The binder covered a surface formed mostly by β-strands, where hydrophobic side chains lay among histidines and an arginine. This surface belonged to the target, a transposase IS200-like domain-containing protein.

Target sequence: MPRTPRLDITGAAQHVVQRGNDRQACFFRELDYLRYLQELREAALKLDCRVHAYVLMTNHVHLLVTPGTAGAIGRLMQTVGRRYVRALNDTLGRKQGSE

The starting design was a 94-residue minibinder with this sequence: QIIILKMLIGKVAKKLVIYFSSGRPKEGLEIAEAIIALILKQELSKEEKKELADKFRETMLETIEKSNLSKKEKEKLVKIEKQIYEKMLKEINQ

Predicted starting complex, target first:
């Protein structure tokens, strides 16, 4: 017997925090902030997340986001984080280090 | 954490001025409801939540004052700001 699908897609706004690896800087140049915002805008449109505000610190990101579907914020942060880090590493010609 | 929340709230206050002054009141109302909910959901004292509401008020009024909007438009935005702030205070004190 199939379960009734959830029809409530209205999510409450959430304060989301994303940190850089090992408290290292996420942003090194002015262009890095712009690249992050570009990735955030593209992913938010695709994932139906409404980003109301953001604060970009050198090693932290804070967002106020309303998700359009369940789990959308998690997918948003994962997508943006991966795309931004890949773009940063490609620009700098380096591997992502975990040490 | 309250310092970072104040920064986020300040950015929202600036965005509200833009939406309400550019013919986008639905977006403005959604954000106003979102910022009220953000403040209320914090595990903070009433006094600390009042600090967040005060930061919102300060930033929105400053943004309105510094804008290139007409006196009539500024007066309309100040009334909107007052309504949002009074709702914040009412909800915080419940």
């Amino acid at each position: 017997m199939p379960r009734t699908p959830r029809l409530d897609i209205t999510g409450a706004a959430q304060h989301v925090v994303q940190r850089g690896n090992d408290r290292q800087a996420c942003f090194f140049r002015e262009l890095d902030y712009l690249r992050y915002l570009q990735e955030l805008r593209e992913a938010a449109l695709k994932l139906d997340c409404r980003v109301h505000a953001y604060v970009l610190m050198t090693n932290h990101v804070h967002l106020l986001v309303t998700p359009g579907t369940a789990g959308a914020i998690g997918r948003l942060m994962q997508t943006v984080g991966r795309r931004y880090v890949r773009a940063l590493n490609d620009t700098l010609g380096r591997k992502q280090g975990s040490e | 954490q309250i310092i970072i929340l104040k920064m986020l709230i300040g950015k929202v206050a600036k965005k509200l001025v833009i939406y309400f002054s550019s013919g986008r009141p639905k977006e403005g109302l959604e954000i106003a409801e979102a910022i009220i909910a953000l403040i209320l959901k914090q595990e903070l004292s009433k006094e600390e939540k009042k600090e967040l509401a005060d930061k919102f008020r300060e930033t929105m009024l400053e943004t309105i004052e510094k804008s290139n909007l007409s006196k009539k438009e500024k007066e309309k935005l100040v009334k909107i700001e007052k309504q949002i702030y009074e709702k914040m205070l009412k909800e915080i004190n419940q």

Its first helix lay against the target's Val51 to Val55, Met57 and His62, while its second met His15, Arg50, His52 and Leu64. All structures and binding changes here were computed from modelled interfaces, not measured. A script chose each mutation and applied it to the best design so far.

## Candidate 1: K15T

Lys15, in the binder's first helix, rested against the target's His52 and hydrogen-bonded to the backbone of Val51 and His52. K15T was predicted to be tolerated, with no real gain, and was not kept. Thr15 retained the bond to His52, and the pose shifted, bringing binder Ala34 against target Ala13. That contact may have offset what the shorter side chain gave up.

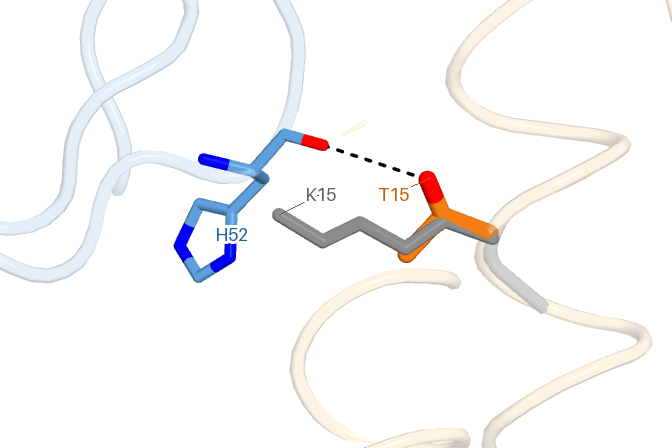
K15T beside target His52, with the old binder laid onto the new pose, the old side chain in gray, the new in orange and target residues in blue. Throughout, dashed lines are the polar contacts of just the one model drawn; the text goes by what most predictions agree on, which may be fewer bonds.

## Candidate 2: I31V

I31V removed a carbon from the binder's Ile31, a second-helix residue touching target His52. The candidate was predicted to bind far more tightly and became the best design so far. Val31 still met His52, and contacts appeared elsewhere: binder Lys11 hydrogen-bonded to the backbone of target Tyr54, while binder Tyr19 and Glu30 reached target His52 and Ala13, respectively. The smaller side chain probably let both helices settle more favorably.

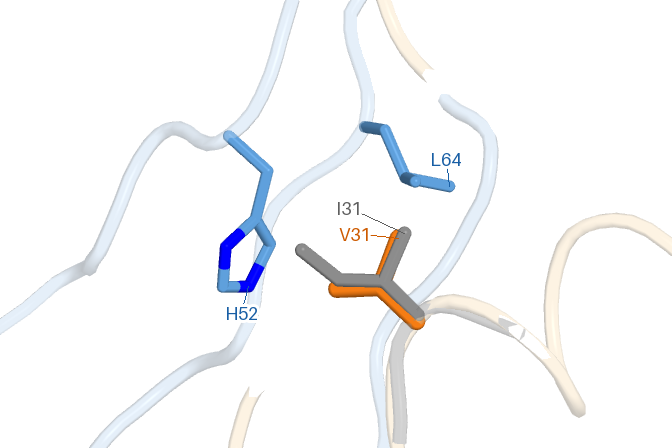
I31V with target His52 and Leu64.

## Candidate 3: L38H

Further along the second helix, binder Leu38 lay against target His15. L38H was predicted to be severely damaging, so leucine stayed. The variant could not be placed reliably on the target, leaving no new contacts to interpret. A polar, rigid imidazole may have been a poor substitute for leucine's nonpolar surface against the target's ring.

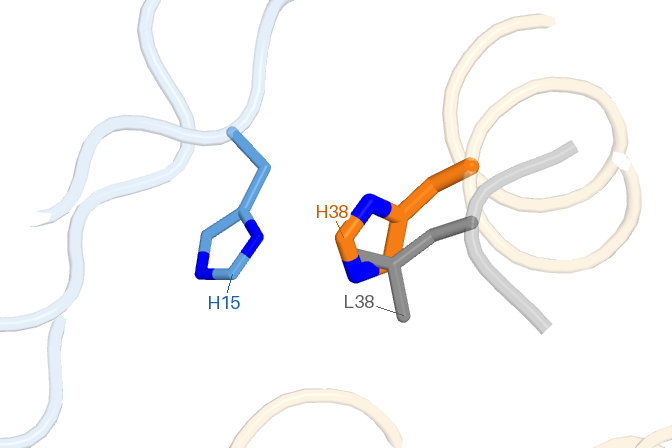
L38H with target His15.

## Candidate 4: E30F

The binder's Glu30, also in the second helix, formed a salt bridge with target Arg50 and touched Thr66 and Ala13, hydrogen-bonding to the former and to the backbone of the latter. With E30F, the design underperformed by a wide margin in silico and was discarded. No dependable binding arrangement emerged. Phenylalanine could supply neither the charge nor the hydrogen bonds, and its ring may have been too bulky.

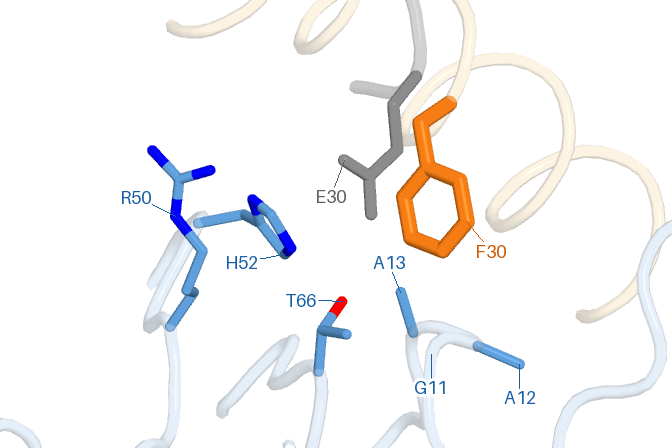
E30F among target Gly11, Ala12, Ala13, Arg50, His52 and Thr66.

## Candidate 5: A34G

A34G deleted the methyl group of binder Ala34, a second-helix residue in contact with target Ala13. The mutation was predicted to be advantageous and was carried forward with I31V. Gly34 only grazed the target's Ala13 and Leu64, but binder Lys41 now lay against target His15 and bonded to its backbone. Meanwhile, binder Glu30 lost its hold on Ala13, and binder Lys15 its packing against target His52. Glycine usually costs helix stability, so the benefit plausibly came from room for the helix to reseat.

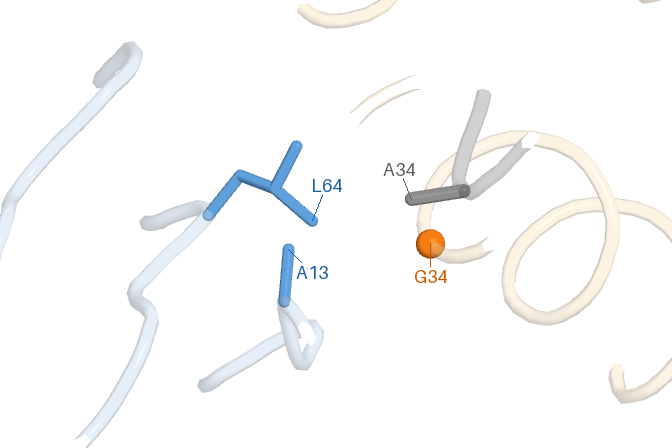
A34G with target Ala13 and Leu64.

## Candidate 6: K11Q

In the first helix, binder Lys11 leaned on target Val55 and hydrogen-bonded to the backbone of Tyr54. The K11Q candidate was predicted to bind far more weakly and was set aside. Gln11 kept the backbone bond but contacted target Ala53 instead of Val55, which binder Ile4 now touched. Binder Lys41 also lost its contacts with target His15. The hydrogen bond alone thus seemed insufficient, and lysine's reach or charge probably mattered.

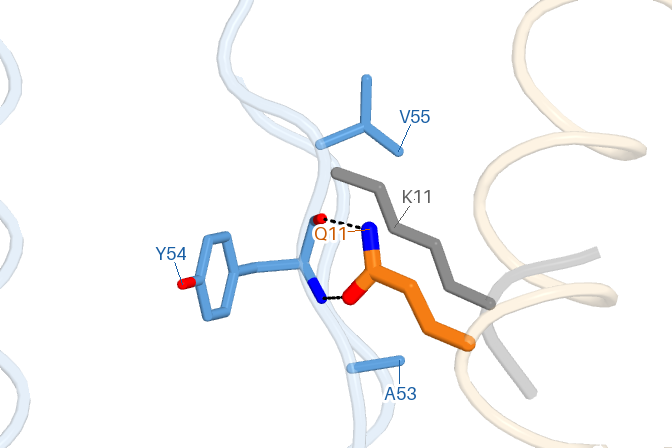
K11Q with target Ala53, Tyr54 and Val55.

## Candidate 7: E30Y

At this stage, binder Glu30 touched the target's Gly11 and Thr66 and hydrogen-bonded to the latter. E30Y was predicted to make binding much worse, and glutamate remained. Tyr30 kept only the Gly11 contact. Binder Glu27 came against target His52, but binder Lys41 lost its bond to the backbone of target His15. As with phenylalanine, a large neutral ring appeared unable to replace a carboxylate, even when it carried a hydroxyl.

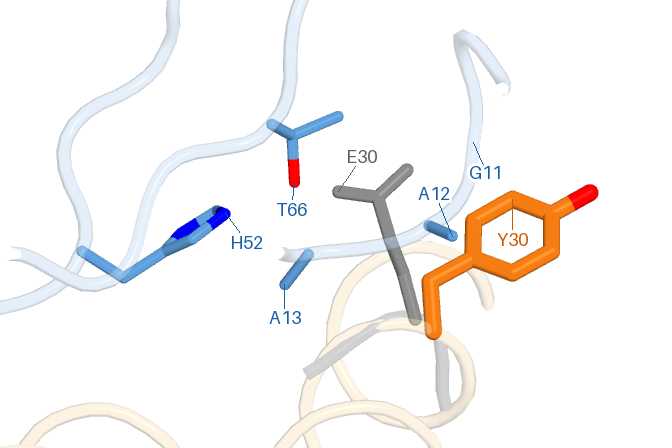
E30Y among target Gly11, Ala12, Ala13, His52 and Thr66.

## Candidate 8: K41T

K41T shortened binder Lys41, which extended from the second helix to touch target His15 and bond to its backbone. This candidate underperformed the best design so far in silico and was dropped. Thr41 merely brushed target Arg6 and was presumably too short to do the lysine's job. A new hydrogen bond from binder Gln42 to His15 apparently did not compensate.

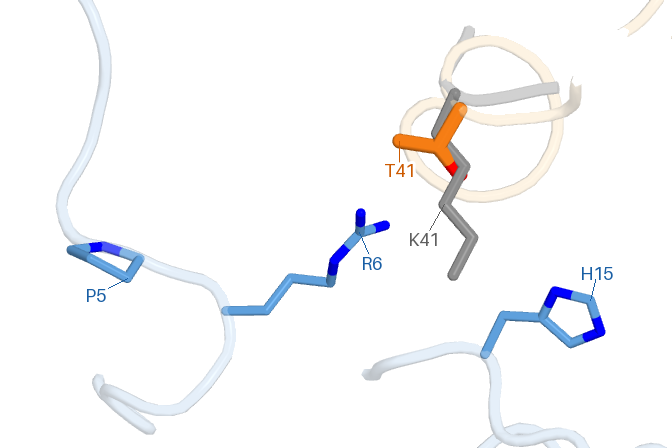
K41T with target Pro5, Arg6 and His15.

## Candidate 9: K11L

K11L put a purely hydrophobic side chain where binder Lys11 had engaged the target's Val55 and the Tyr54 backbone. Weaker binding was predicted, though the loss was smaller than with glutamine, and lysine was retained. Leu11 made only glancing contact with target Ala53 to Val55, and the bond from binder Lys41 to target His15 disappeared. Together, the two substitutions suggested that this site favored a long chain ending in a charged hydrogen-bond donor.

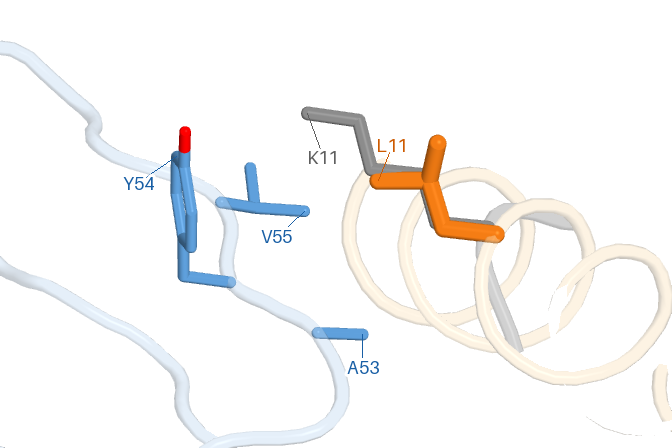
K11L with target Ala53, Tyr54 and Val55.

## Candidate 10: L8Q

The binder's Leu8, in the first helix, sat across target Ala53, Tyr54 and Val55. L8Q was predicted to be highly damaging and was not adopted. Its position on the target was too uncertain to assign contacts. The likely cost was burying an amide, which needs water or polar partners, against a largely nonpolar patch.

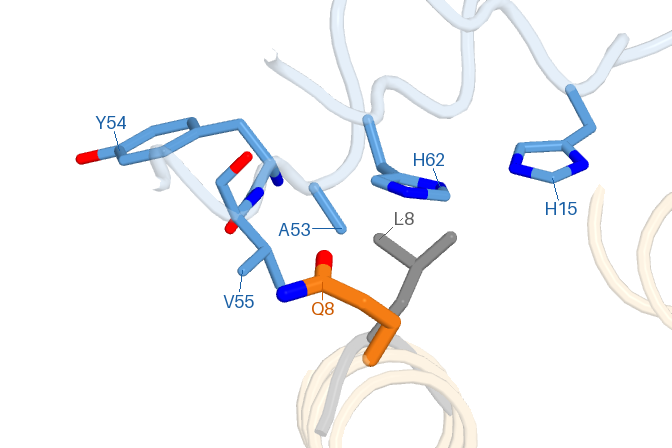
L8Q laid onto the earlier design's pose, with target His15, Ala53, Tyr54, Val55 and His62.

## Candidate 11: I4P

Near the start of the first helix, binder Ile4 contacted target Met57 and His62. The I4P candidate outperformed the best design so far in silico and took its place. Pro4 kept only the Met57 contact, so the contacts did not explain the gain. Proline is often accommodated in a helix's first turn, where its missing backbone NH matters little, and it may have stiffened this end.

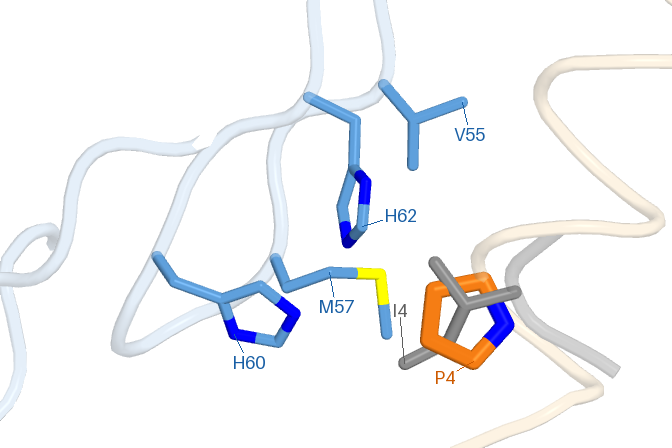
I4P with target Val55, Met57, His60 and His62.

## Candidate 12: E27G

E27G removed the side chain of binder Glu27, a second-helix residue that only skimmed target Arg50. The result was predicted to bind far worse and was rejected. Gly27 had no consistent partner on the target, and binder Glu30 lost its salt bridge to Arg50 along with its packing and hydrogen bond to target Thr66. Glu27 may have supported these interactions indirectly, by steadying the helix or by adding negative charge near the arginine.

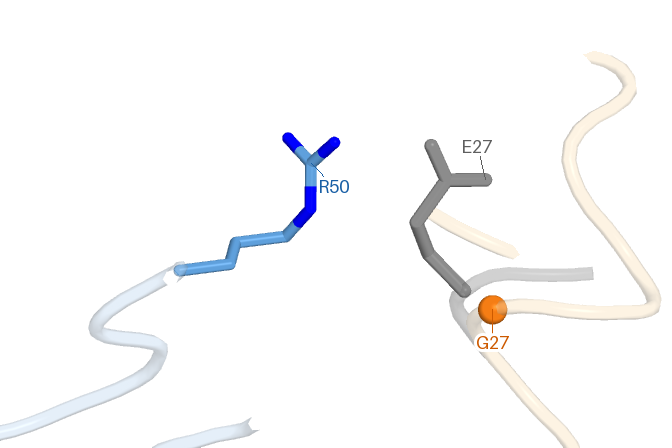
E27G with target Arg50.

## Candidate 13: V12I

Binder Val12, in the first helix, rested on target Leu64. V12I, which added a carbon, left predicted binding about the same, so valine stayed. Ile12 met the same leucine, suggesting that the site had room for a slightly larger hydrophobic group but gained nothing from it.

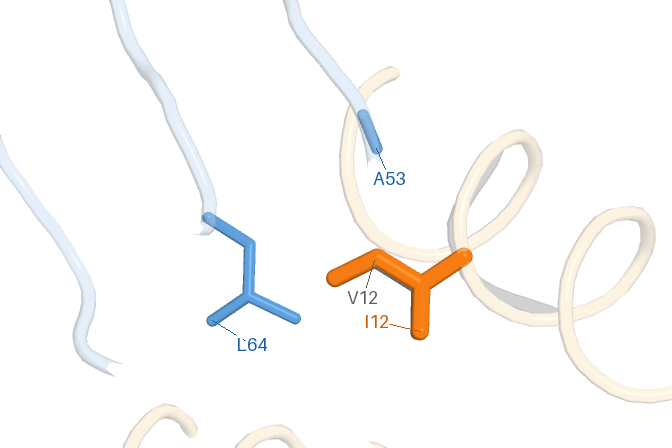
V12I with target Ala53 and Leu64.

## Candidate 14: E30D

E30D shortened binder Glu30, which touched target Gly11 and Thr66, hydrogen-bonded to Thr66 and formed a salt bridge with Arg50. The mutation was predicted to be tolerated but brought no advantage and was not carried forward. Asp30 lost the salt bridge yet kept the Thr66 bond, lay against target Ala12 and Ala13, and bonded to the Ala13 backbone. Unlike the aromatic rings, the smaller acid seemed able to trade one polar interaction for another.

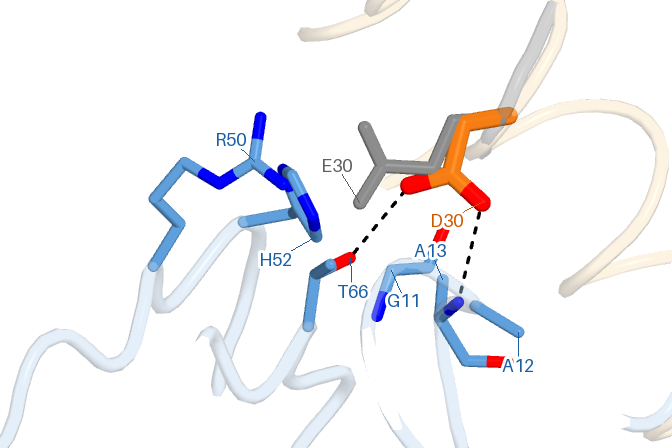
E30D among target Gly11, Ala12, Ala13, Arg50, His52 and Thr66.

## Candidate 15: G34S

G34S added a small polar side chain to binder Gly34, which lay just within reach of target Ala13 and Leu64. The candidate was predicted to bind more weakly, and glycine was kept. Ser34 nevertheless touched Ala13 and bonded to its backbone, while binder Glu30 gained a bond to that backbone and contact with target Ala12. These additions did not account for the loss, but even a small side chain may have altered the seating of the helix, as alanine seemed to.

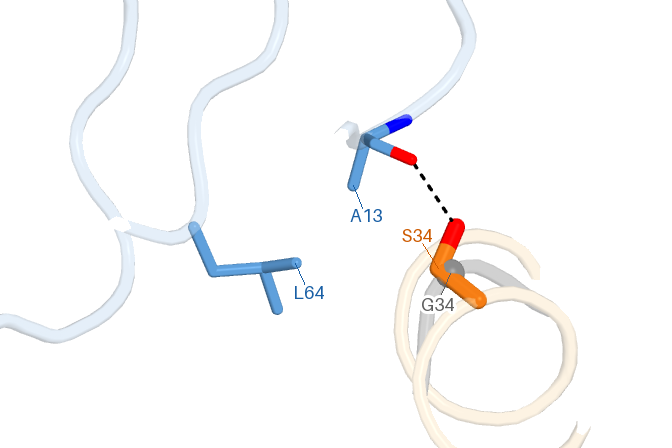
G34S with target Ala13 and Leu64.

## Candidate 16: V12E

V12E introduced a negative charge where binder Val12 met target Leu64. In silico it underperformed badly and was abandoned. The model found no convincing placement for the binder. Because isoleucine had been tolerated here, the probable problem was the cost of stripping water from a carboxylate beside a leucine.

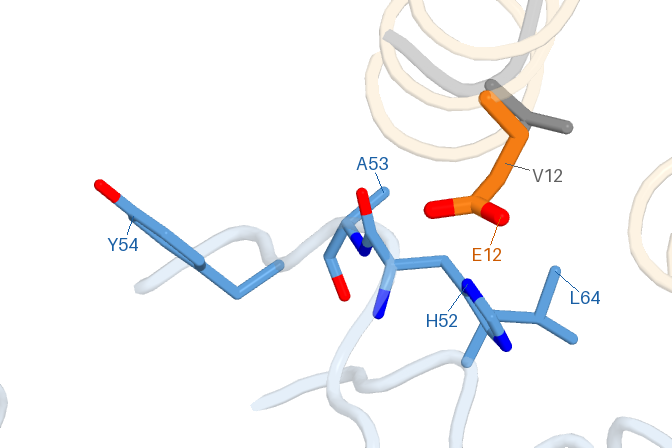
V12E laid onto the earlier design's pose, with target His52, Ala53, Tyr54 and Leu64.

## Candidate 17: G34I

G34I placed a branched hydrophobic side chain at binder Gly34, in light contact with target Ala13 and Leu64. It was predicted to be very damaging and was not retained. No reliable complex was obtained. Since alanine and serine had also fared worse than glycine, crowding between helix and target was the simplest inference.

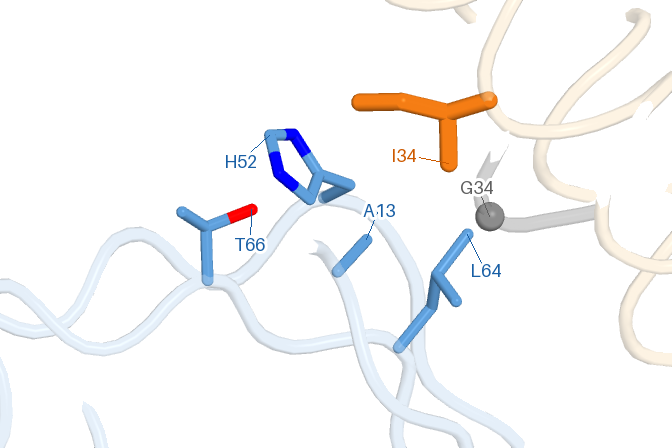
G34I with target Ala13, His52, Leu64 and Thr66.

## The resulting design

The best design overall carried I4P+I31V+A34G. It was predicted to bind far better than the starting design, and its interface was modelled with confidence.

Final sequence: QIIPLKMLIGKVAKKLVIYFSSGRPKEGLEVAEGIIALILKQELSKEEKKELADKFRETMLETIEKSNLSKKEKEKLVKIEKQIYEKMLKEINQ

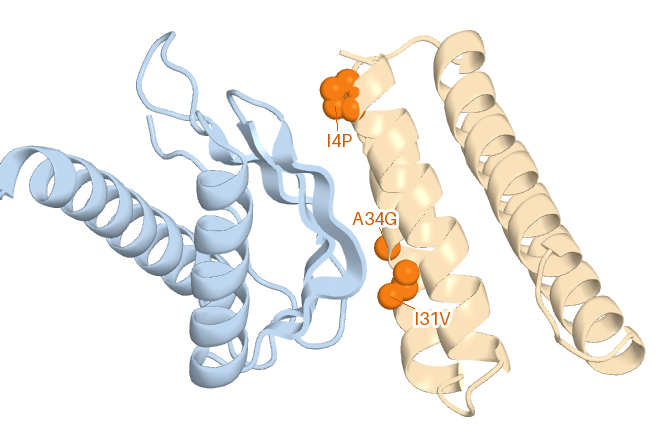
The whole final complex, with the target in pale blue, the binder in pale orange and the side chains that differ from the start as orange spheres.

On the binder's first helix, the predictions favored hydrophobic residues over the target's strands: Leu8 against Ala53 to Val55, and valine or isoleucine at position 12 against Leu64. They also favored Lys11 for reaching the target's Tyr54 backbone and Val55, and Pro4 beside its Met57. Binder Met7 and Tyr19 contacted target Val55 and His52, respectively, but were never varied.

On the second helix, they favored small residues at the center, with Val31 against target His52 and Gly34 facing Ala13 and Leu64. To one side, the binder did best with Glu27 and an acid at position 30, near target Arg50 and Thr66; to the other, with Leu38 against target His15. Lysine was preferred to threonine at binder position 41, although it was not among the final contacts.

The changes to avoid in the binder, by these predictions, were polar or charged groups at positions 8, 12 and 38, aromatic rings at 30, glycine at 27, shorter neutral replacements for Lys11, and added bulk at 34.